Interviewer: The target is immunoglobulin domain-containing protein oig-4: MSFRLWGRCIFFFCFLLEAIDSRGGRRGGKGKGKSNLQFAQVAEFSLVQTVLSDNRSAQIITGSHFSQTYRLGYKLLIICKARGDPRPTIKWYKEGAEIQPKASIHYYEKPIENDTIWSKLEVDPATMGDQGVYACVANNPHGVMAKNFKAEYTY

The starting nanobody, numbered sequentially along its chain, is: QVQLQESGGGLVQAGGSLRLSCAASERTFSIYAMGWFRQGPGKEREFAAAIFRYGGITYYADSVKGRFTISRDNDKNTVYLQMNSLKPDDTAVYYCAADTLGSLNKGLRPERFDYWGQGTQVTVSS

Co-folded model of the target and the binder:
């Protein structure tokens, strides 16, 4: 049994700040920015449930830290690694939607052994508009799992 | 707190089709994974279909795979179950369920969902 305790990492502070910020979009409805912590909380809770319940389903086994700080004009890099039988595919989302192609966005992936895939989302150069909640979604015929990341810029 | 309301149930002949709808009251519908469960006479509530919050990814129970299609419209806060090639064994109360699940598989148990509709009856006659 591979079980990670997410109690302290679910940071009630982070989730509460998102909840306080929102009047009607706390759970990430049409107000994408207001739902950022709700998406993160969902991903962490569900990762624990998946690890306990199925060994063939796509599972995200490692990834970048939830909080991703980037400097304007520099790179934003987010990494996910997933395992499953058959080997999962990984797709990237921002604010719940499929990321639209543009010149600054690059994807890298590397299959590892027969059951694992490593994937990186790169935004270069990253701008103010690249802030928000990202997700990697690992999928195979037996299951799907998502992991969320909150990207914020600094000056 | 999300409230769910199913519709579209009724009586249909074997081989026929029905489309169930489940309307949600929650403005944040897009963060929910959605599922359809069913409970036949004298049976436990069982999984039928689910749709993930990302990418339209779906899972089906083996007993309905190829005949049922789950879909969602986030702008209308609605999930659908298109049921084709209906059999008398499909007779059940169909329940819509929602939860902010970060993962899905086809072995979903009802206990993974906190929010439920009241159900809609589907009766398939021979």
């Amino acid at each position: 049994m591979s079980f990670r305790l997410w109690g302290r990492c679910i940071f009630f502070f982070c989730f509460l700040l998102e909840a306080i910020d929102s009047r009607g979009g706390r759970r990430g409805g049409k107000g994408k920015g207001k739902s950022n912590l709700q998406f993160a909380q969902v991903a962490e809770f569900s990762l624990v449930q998946t690890v306990l319940s199925d060994n063939r389903s796509a599972q995200i086994i490692t990834g970048s830290h939830f909080s991703q700080t980037y400097r304007l004009g520099y790179k934003l890099l987010i990494i996910c690694k997933a395992r499953g039988d058959p080997r999962p595919t990984i797709k990237w989302y921002k604010e719940g939607a499929e990321i639209q192609p543009k010149a600054s966005i690059h994807y890298y992936e590397k299959p590892i052994e027969n059951d694992t895939i490593w994937s990186k989302l790169e935004v270069d150069p990253a701008t103010m508009g690249d802030q928000g909640v990202y997700a990697c979604v690992a999928n195979n015929p037996h299951g799907v799992m998502a992991k969320n990341f909150k990207a914020e810029y600094t000056y | 707190q999300v409230q769910l309301q199913e519709s579209g149930g009724g009586l249909v002949q074997a081989g026929g089709s029905l489309r169930l709808s489940c309307a949600a009251s929650e403005r944040t519908f897009s963060i929910y994974a959605m599922g359809w469960f069913r409970q036949g006479p004298g049976k436990e509530r069982e999984f039928a279909a689910a749709i993930f919050r990302y990418g339209g990814i779906t899972y089906y129970a083996d007993s309905v795979k190829g005949r049922f299609t789950i879909s969602r419209d986030n702008d209308k806060n609605t999930v659908y179950l298109q049921m084709n090639s209906l059999k008398p064994d499909d007779t059940a109360v169909y329940y819509c369920a929602a939860d902010t699940l970060g993962s899905l598989n086809k072995g979903l148990r009802p206990e993974r969902f906190d929010y439920w509709g009241q159900g809609t009856q589907v009766t398939v006659s021979s």

Every structure and change in binding here comes from computation, not measurement.

What does Asn105Leu + Lys106Arg do in the binder's CDR3?

Designer: Predicted binding is far weaker. Asn105 only grazes target Asp54, Ser57, His142 and Gly143, and Lys106 brushes His142. The variant has no reliable pose, so its contacts cannot explain the loss. The starting design remains the parent.

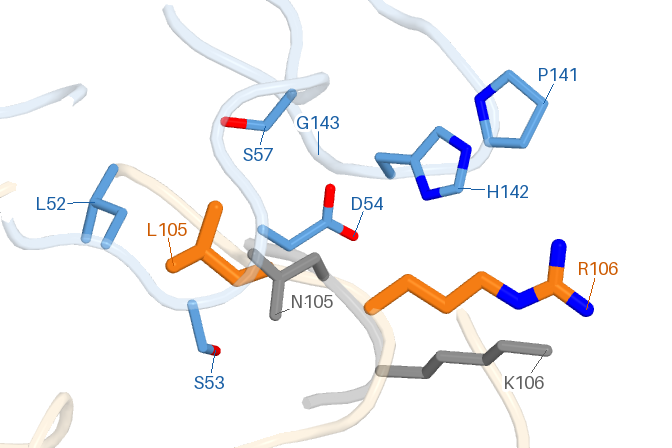
Asn105Leu + Lys106Arg near target Asp54, Ser57 and His142, with old side chains gray, new ones orange and target residues blue. Dashes in these pictures mark polar contacts in a single prediction; a bond that most other predictions lack is treated as absent in the text.

Interviewer: And Asn105Leu + Lys106Arg + Pro110Glu?

Designer: The calculation strongly disfavors it too. The binder's Pro110 has no stable contact with the target, and replacing it with a flexible, charged glutamate does not restore a dependable pose.

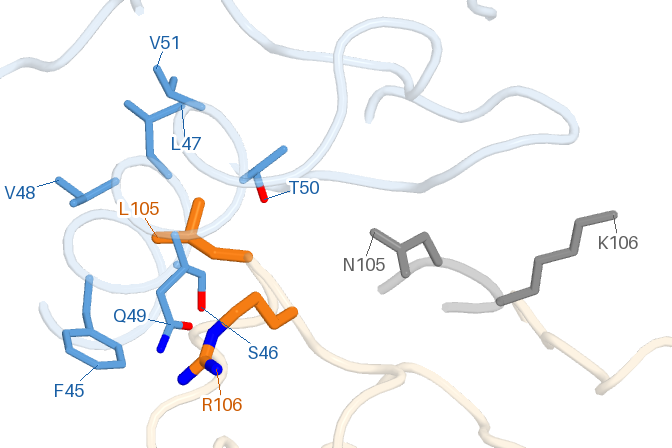
Asn105Leu + Lys106Arg laid onto the parent's pose, with target Phe45 through Val51.

Interviewer: What about Ser103Arg + Asn105Gln + Leu108Ile, all in CDR3?

Designer: Predicted affinity rises, and this becomes the parent. Arg103 rests against target Met145, as serine did, Gln105 makes only glancing contacts, and position 108 stays off the target. The pose shifts, and binder Leu104 stops packing on target Val144. These contacts don't account for the gain.

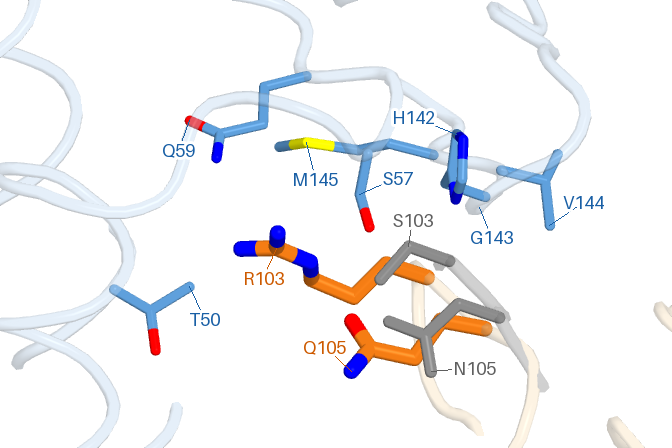
Ser103Arg + Asn105Gln near target Ser57, Gln59 and Met145, with the old binder laid onto the new pose.

Interviewer: How does Tyr32Phe + Asp99Asn + Gln105Asn fare?

Designer: It is a predicted loss. Binder positions 32, in CDR1, and 99, in CDR3, make no lasting target contact before or after, and Asn105 merely regains a light touch on target Asp54. The pose is different, so removing a hydroxyl and a charge may alter how the loops sit.

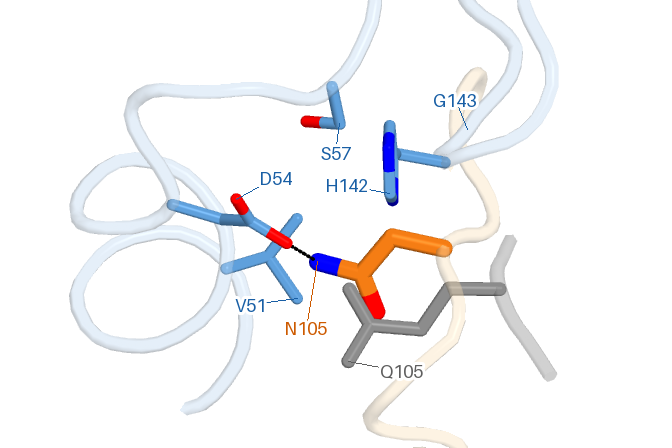
Gln105Asn near target Asp54, Ser57 and His142, with the old binder laid onto the new pose.

Interviewer: What happens with Ile57Leu + Tyr59Leu in CDR2, + Arg103Pro?

Designer: Predicted binding is weaker. Binder Tyr59 hydrogen-bonds to target Asn139 and the backbone of Asn140, Gly143 and Val144, which leucine's side chain cannot do. Leu57 also loses its packing on target Val144. Pro103 still meets target Met145, but neighboring Gly102 loses its backbone bond to target Ala146, perhaps because proline constrains the loop.

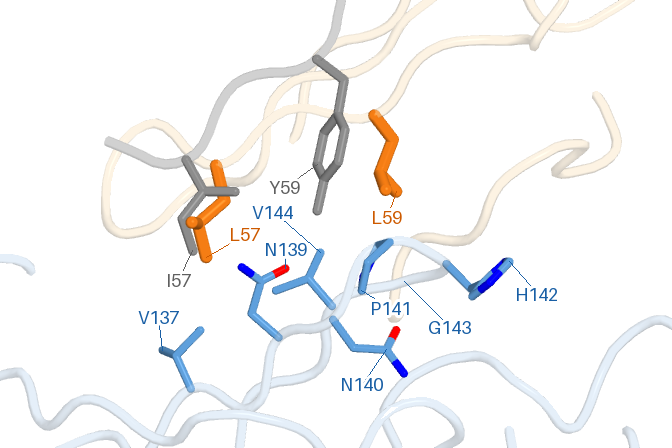
Tyr59Leu + Ile57Leu beside target Asn139 through Val144.

Interviewer: And Gln105Leu + Lys106Arg on this parent?

Designer: Predicted affinity falls sharply, despite new contacts. Leu105 packs against target Asp54, Arg106 makes a backbone bond with target His142, and binder Arg112 forms a salt bridge with Asp54. In the shifted pose, though, binder Tyr59 loses its bonds to target Asn140 and Val144. That may contribute, but the size of the loss is unexplained.

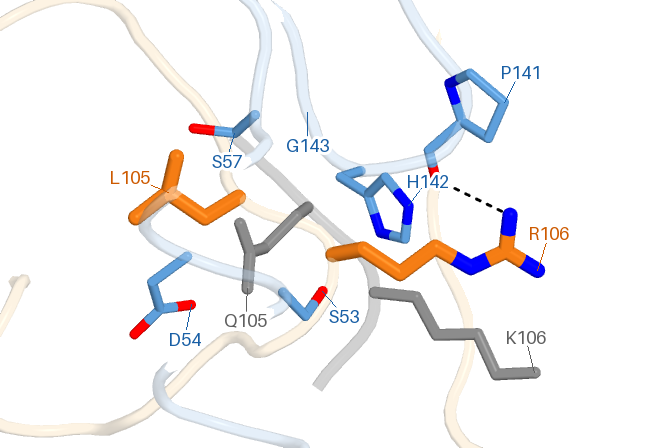
Gln105Leu + Lys106Arg near target Asp54 and His142, with the old binder laid onto the new pose.

Interviewer: What does Glu111Asp + Phe113Ala do?

Designer: By the model, it is much less likely to bind. Neither CDR3 position holds a target contact, yet the pose moves, and binder Ile57 and Tyr59 lose contacts with target Asn139. Phe113's ring may support the loop from within, which alanine could not, though the two mutations aren't separated.

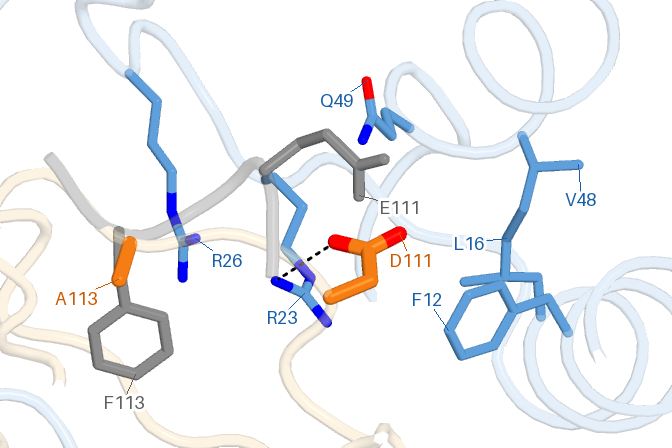
Glu111Asp + Phe113Ala with target Arg23, Arg26, Val48 and Gln49, the old binder laid onto the new pose.

Interviewer: What about Gln105Leu + Gly107Ala?

Designer: The calculation favors it, making it the new parent. Leu105 packs on target Asp54 where glutamine only skimmed the surface, and Ala107 lightly touches target Thr50 and Asp54. As the pose shifts, CDR2 gives up contacts with target Asn139 and Asn140, while CDR1 engages: Tyr32 packs on target Ala146, and both Tyr32 and Phe29's backbone hydrogen-bond to target Asn148. Leu105 also appears in losing variants, so its effect seems to depend on its neighbors.

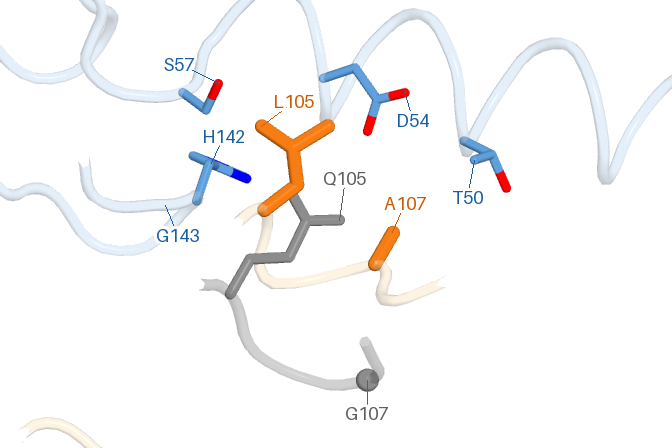
Gln105Leu + Gly107Ala near target Thr50, Asp54 and Ser57.

Interviewer: How does Tyr54Leu + Gly55Tyr + Arg103Ser come out?

Designer: It is a large predicted loss, with no trustworthy pose. In the parent, CDR2's Tyr54 lies against target Tyr93, Gly96, Ala135, Val137 and Ala146 and hydrogen-bonds to Asn148, while Gly55 grazes Tyr93. Binder Arg103 by now bonds to the backbone of target Asp54, Ser57 and Ala58. The variant probably removes two anchors while adding bulk at 55.

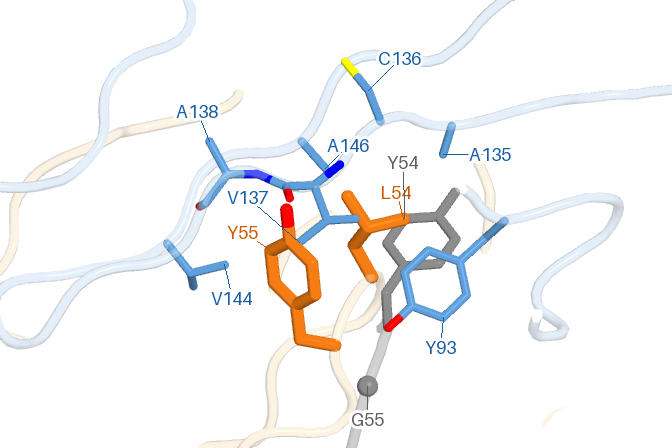
Tyr54Leu + Gly55Tyr laid onto the parent's pose, near target Tyr93, Ala135, Val137 and Ala146.

Interviewer: And Phe29Ile + Tyr59Leu + Leu105Trp?

Designer: Predicted binding is much weaker. Ile29 preserves phenylalanine's contacts, and Leu59 loses only faint ones. Trp105 covers target Ser57 as well as Asp54, but the pose shifts, binder Arg103 loses its bonds to both their backbones, and Tyr32 loses its bond to target Asn148. The large ring may crowd the site.

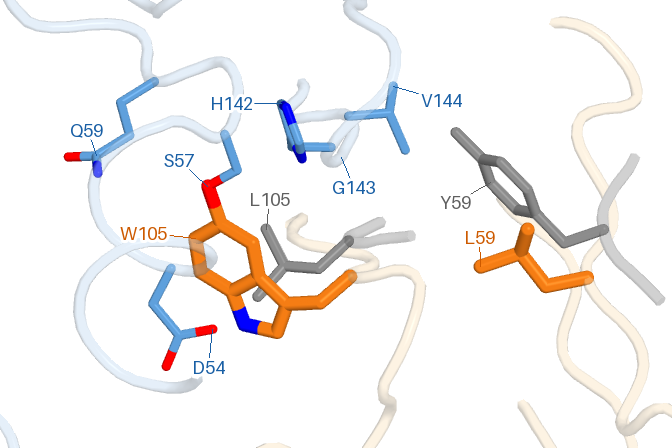
Leu105Trp + Tyr59Leu with target Asp54, Ser57, Gly143 and Val144.

Interviewer: What comes of Tyr59Leu + Arg109Ala?

Designer: Predicted affinity drops steeply. CDR3's Arg109 packs on target Thr50 and forms a salt bridge with target Asp54, and alanine does neither. Binder Arg103 and Lys106 each lose a backbone partner too. The missing charge pair is a plausible cause, although Leu59 could share the blame.

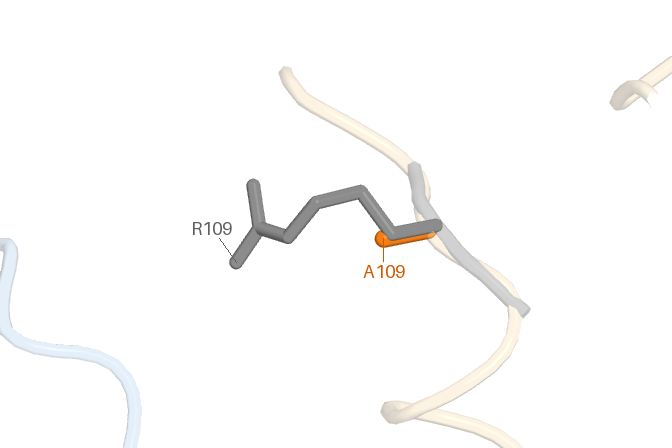
Arg109Ala with the old binder laid onto the new pose, and no target residue close enough to draw.

Interviewer: And Tyr59Arg + Gly102Ala?

Designer: Predicted binding is about the same, so the parent stays. Arg59 brushes target Gly143 and Val144, as tyrosine does in this pose. Ala102 keeps the bond to target Ala146, which runs between backbones and needs no particular side chain. A few contacts with target Asn148 and Asp54 go, at no evident cost.

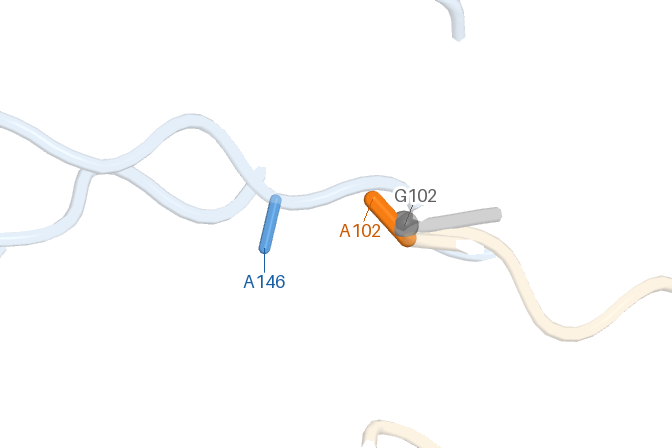
Gly102Ala beside target Ala146.

Interviewer: What does Leu101Ser + Lys106Arg do?

Designer: It gives a predicted gain and becomes the parent. CDR3 position 101 has no steady target contact either way, and Arg106 keeps lysine's packing and backbone bond with target His142. Binder Leu104 regains its packing on target Val144, hinting at a better-seated loop. Leu105 and Arg106 are strongly disfavored together in earlier variants, so Ala107 or Ser101 may help accommodate them.

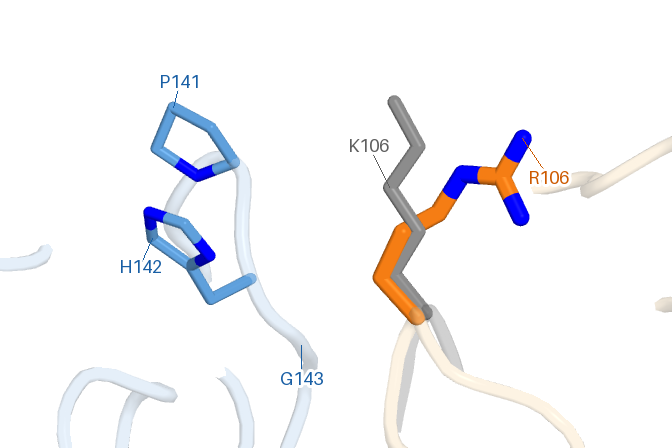
Lys106Arg near target Pro141, His142 and Gly143.

Interviewer: How about Arg103Ser + Arg109Leu?

Designer: The calculation disfavors it. Ser103 bonds to target Gln59 and still touches Met145, but lacks arginine's reach to the backbone of Asp54, Ser57 and Ala58. Leu109 loses target Thr50 and the Asp54 salt bridge. Binder Arg112 pairs with Asp54 instead, apparently without making up the difference.

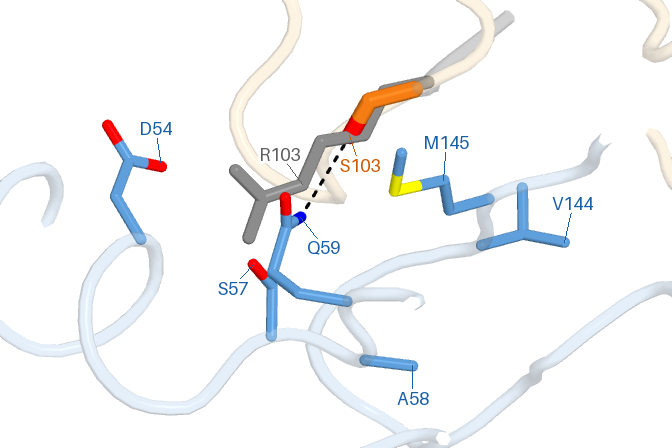
Arg103Ser near target Asp54, Ser57, Ala58, Gln59 and Met145.

Interviewer: And Tyr32Trp + Leu104Phe + Leu105Thr?

Designer: This variant is far less likely to bind, by the model. Trp32 adds packing on target Lys147 but loses tyrosine's hydrogen bond to Asn148. Phe104 keeps the backbone bond with target Val144 yet no longer packs on it. Thr105 trades packing on target Asp54 for a hydrogen bond. The larger rings may fit poorly, but no single mutation is isolated.

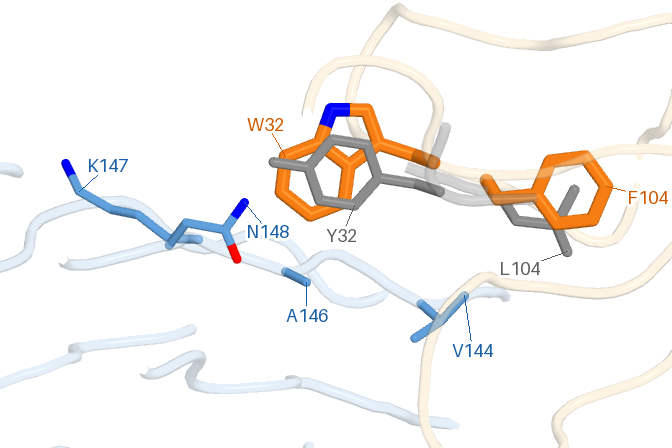
Tyr32Trp + Leu104Phe near target Val144, Ala146, Lys147 and Asn148.

Interviewer: What happens with Asp99Asn + Arg112Gln?

Designer: Predicted affinity is essentially unchanged, and the parent stands. Neither binder position has a stable target contact before or after, which may be why their charges can go together. Some packing on target Val144 and Thr50 is lost without a clear penalty.

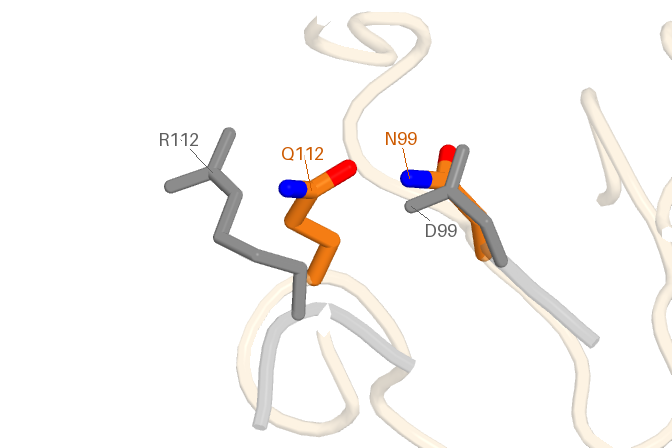
Asp99Asn + Arg112Gln, with no target residue close enough to draw.

Interviewer: And Gly102Met + Arg106Gly?

Designer: The calculation finds no real difference, so it is not carried forward. Met102 adds packing on target Ala146, while Gly106 gives up packing on target His142, and a few contacts elsewhere disappear. Both backbone bonds survive, suggesting that the main chain matters most here, though opposing effects could cancel.

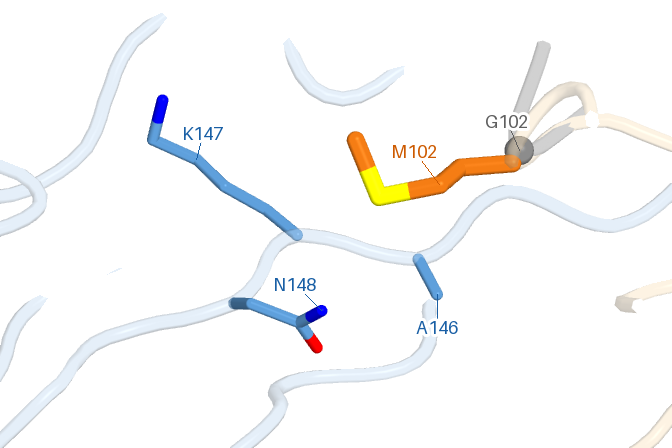
Gly102Met beside target Ala146, Lys147 and Asn148.

Interviewer: Which design is best overall?

Designer: The one carrying Leu101Ser + Ser103Arg + Asn105Leu + Lys106Arg + Gly107Ala + Leu108Ile, all in CDR3. Its predicted binding is far stronger than the starting design's, and its modelled interface is confident.

Its sequence is: QVQLQESGGGLVQAGGSLRLSCAASERTFSIYAMGWFRQGPGKEREFAAAIFRYGGITYYADSVKGRFTISRDNDKNTVYLQMNSLKPDDTAVYYCAADTSGRLLRAIRPERFDYWGQGTQVTVSS

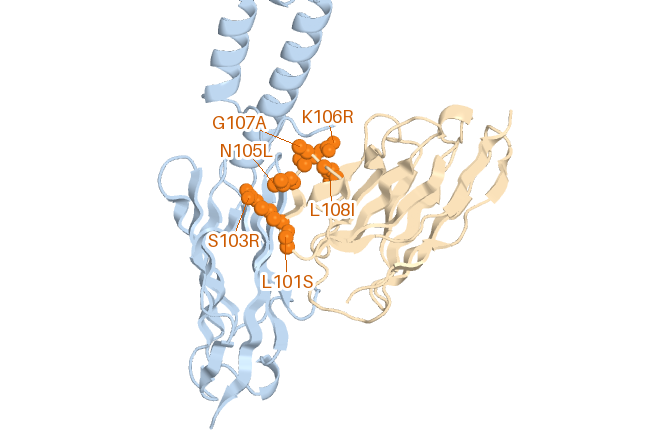
The whole final complex, with the target pale blue, the binder pale orange and side chains that differ from the start as orange spheres.

Interviewer: So what does this target want from a binder?

Designer: The predictions favor a CDR3 whose backbone at 102, 104 and 106 pairs with target Ala146, Val144 and His142. Side chains at 102 and 106 seem adaptable, while the best design keeps leucine at 104. Around target Asp54, the predictions favor long, positive side chains, with Arg103 bonding to the backbone and Arg109 forming a salt bridge, alongside Leu105 and a small Ala107.

Binder aromatics cover the target's strands: Phe52 on Val144, Met145 and Ala146, and Tyr54 on the patch around Tyr93 and Val137. Tyr54 and Tyr32 also hydrogen-bond to target Asn148, and Ile57 adds hydrophobic packing on target Val144.

The calculation disfavors variants that remove Arg103 or Arg109, put leucine at 54 or 59, place bulky rings at 104 or 105, or shrink Phe113. These mutations all come in combinations, so each warning is an inference, and a side chain disfavored in one loop context can be favored in another.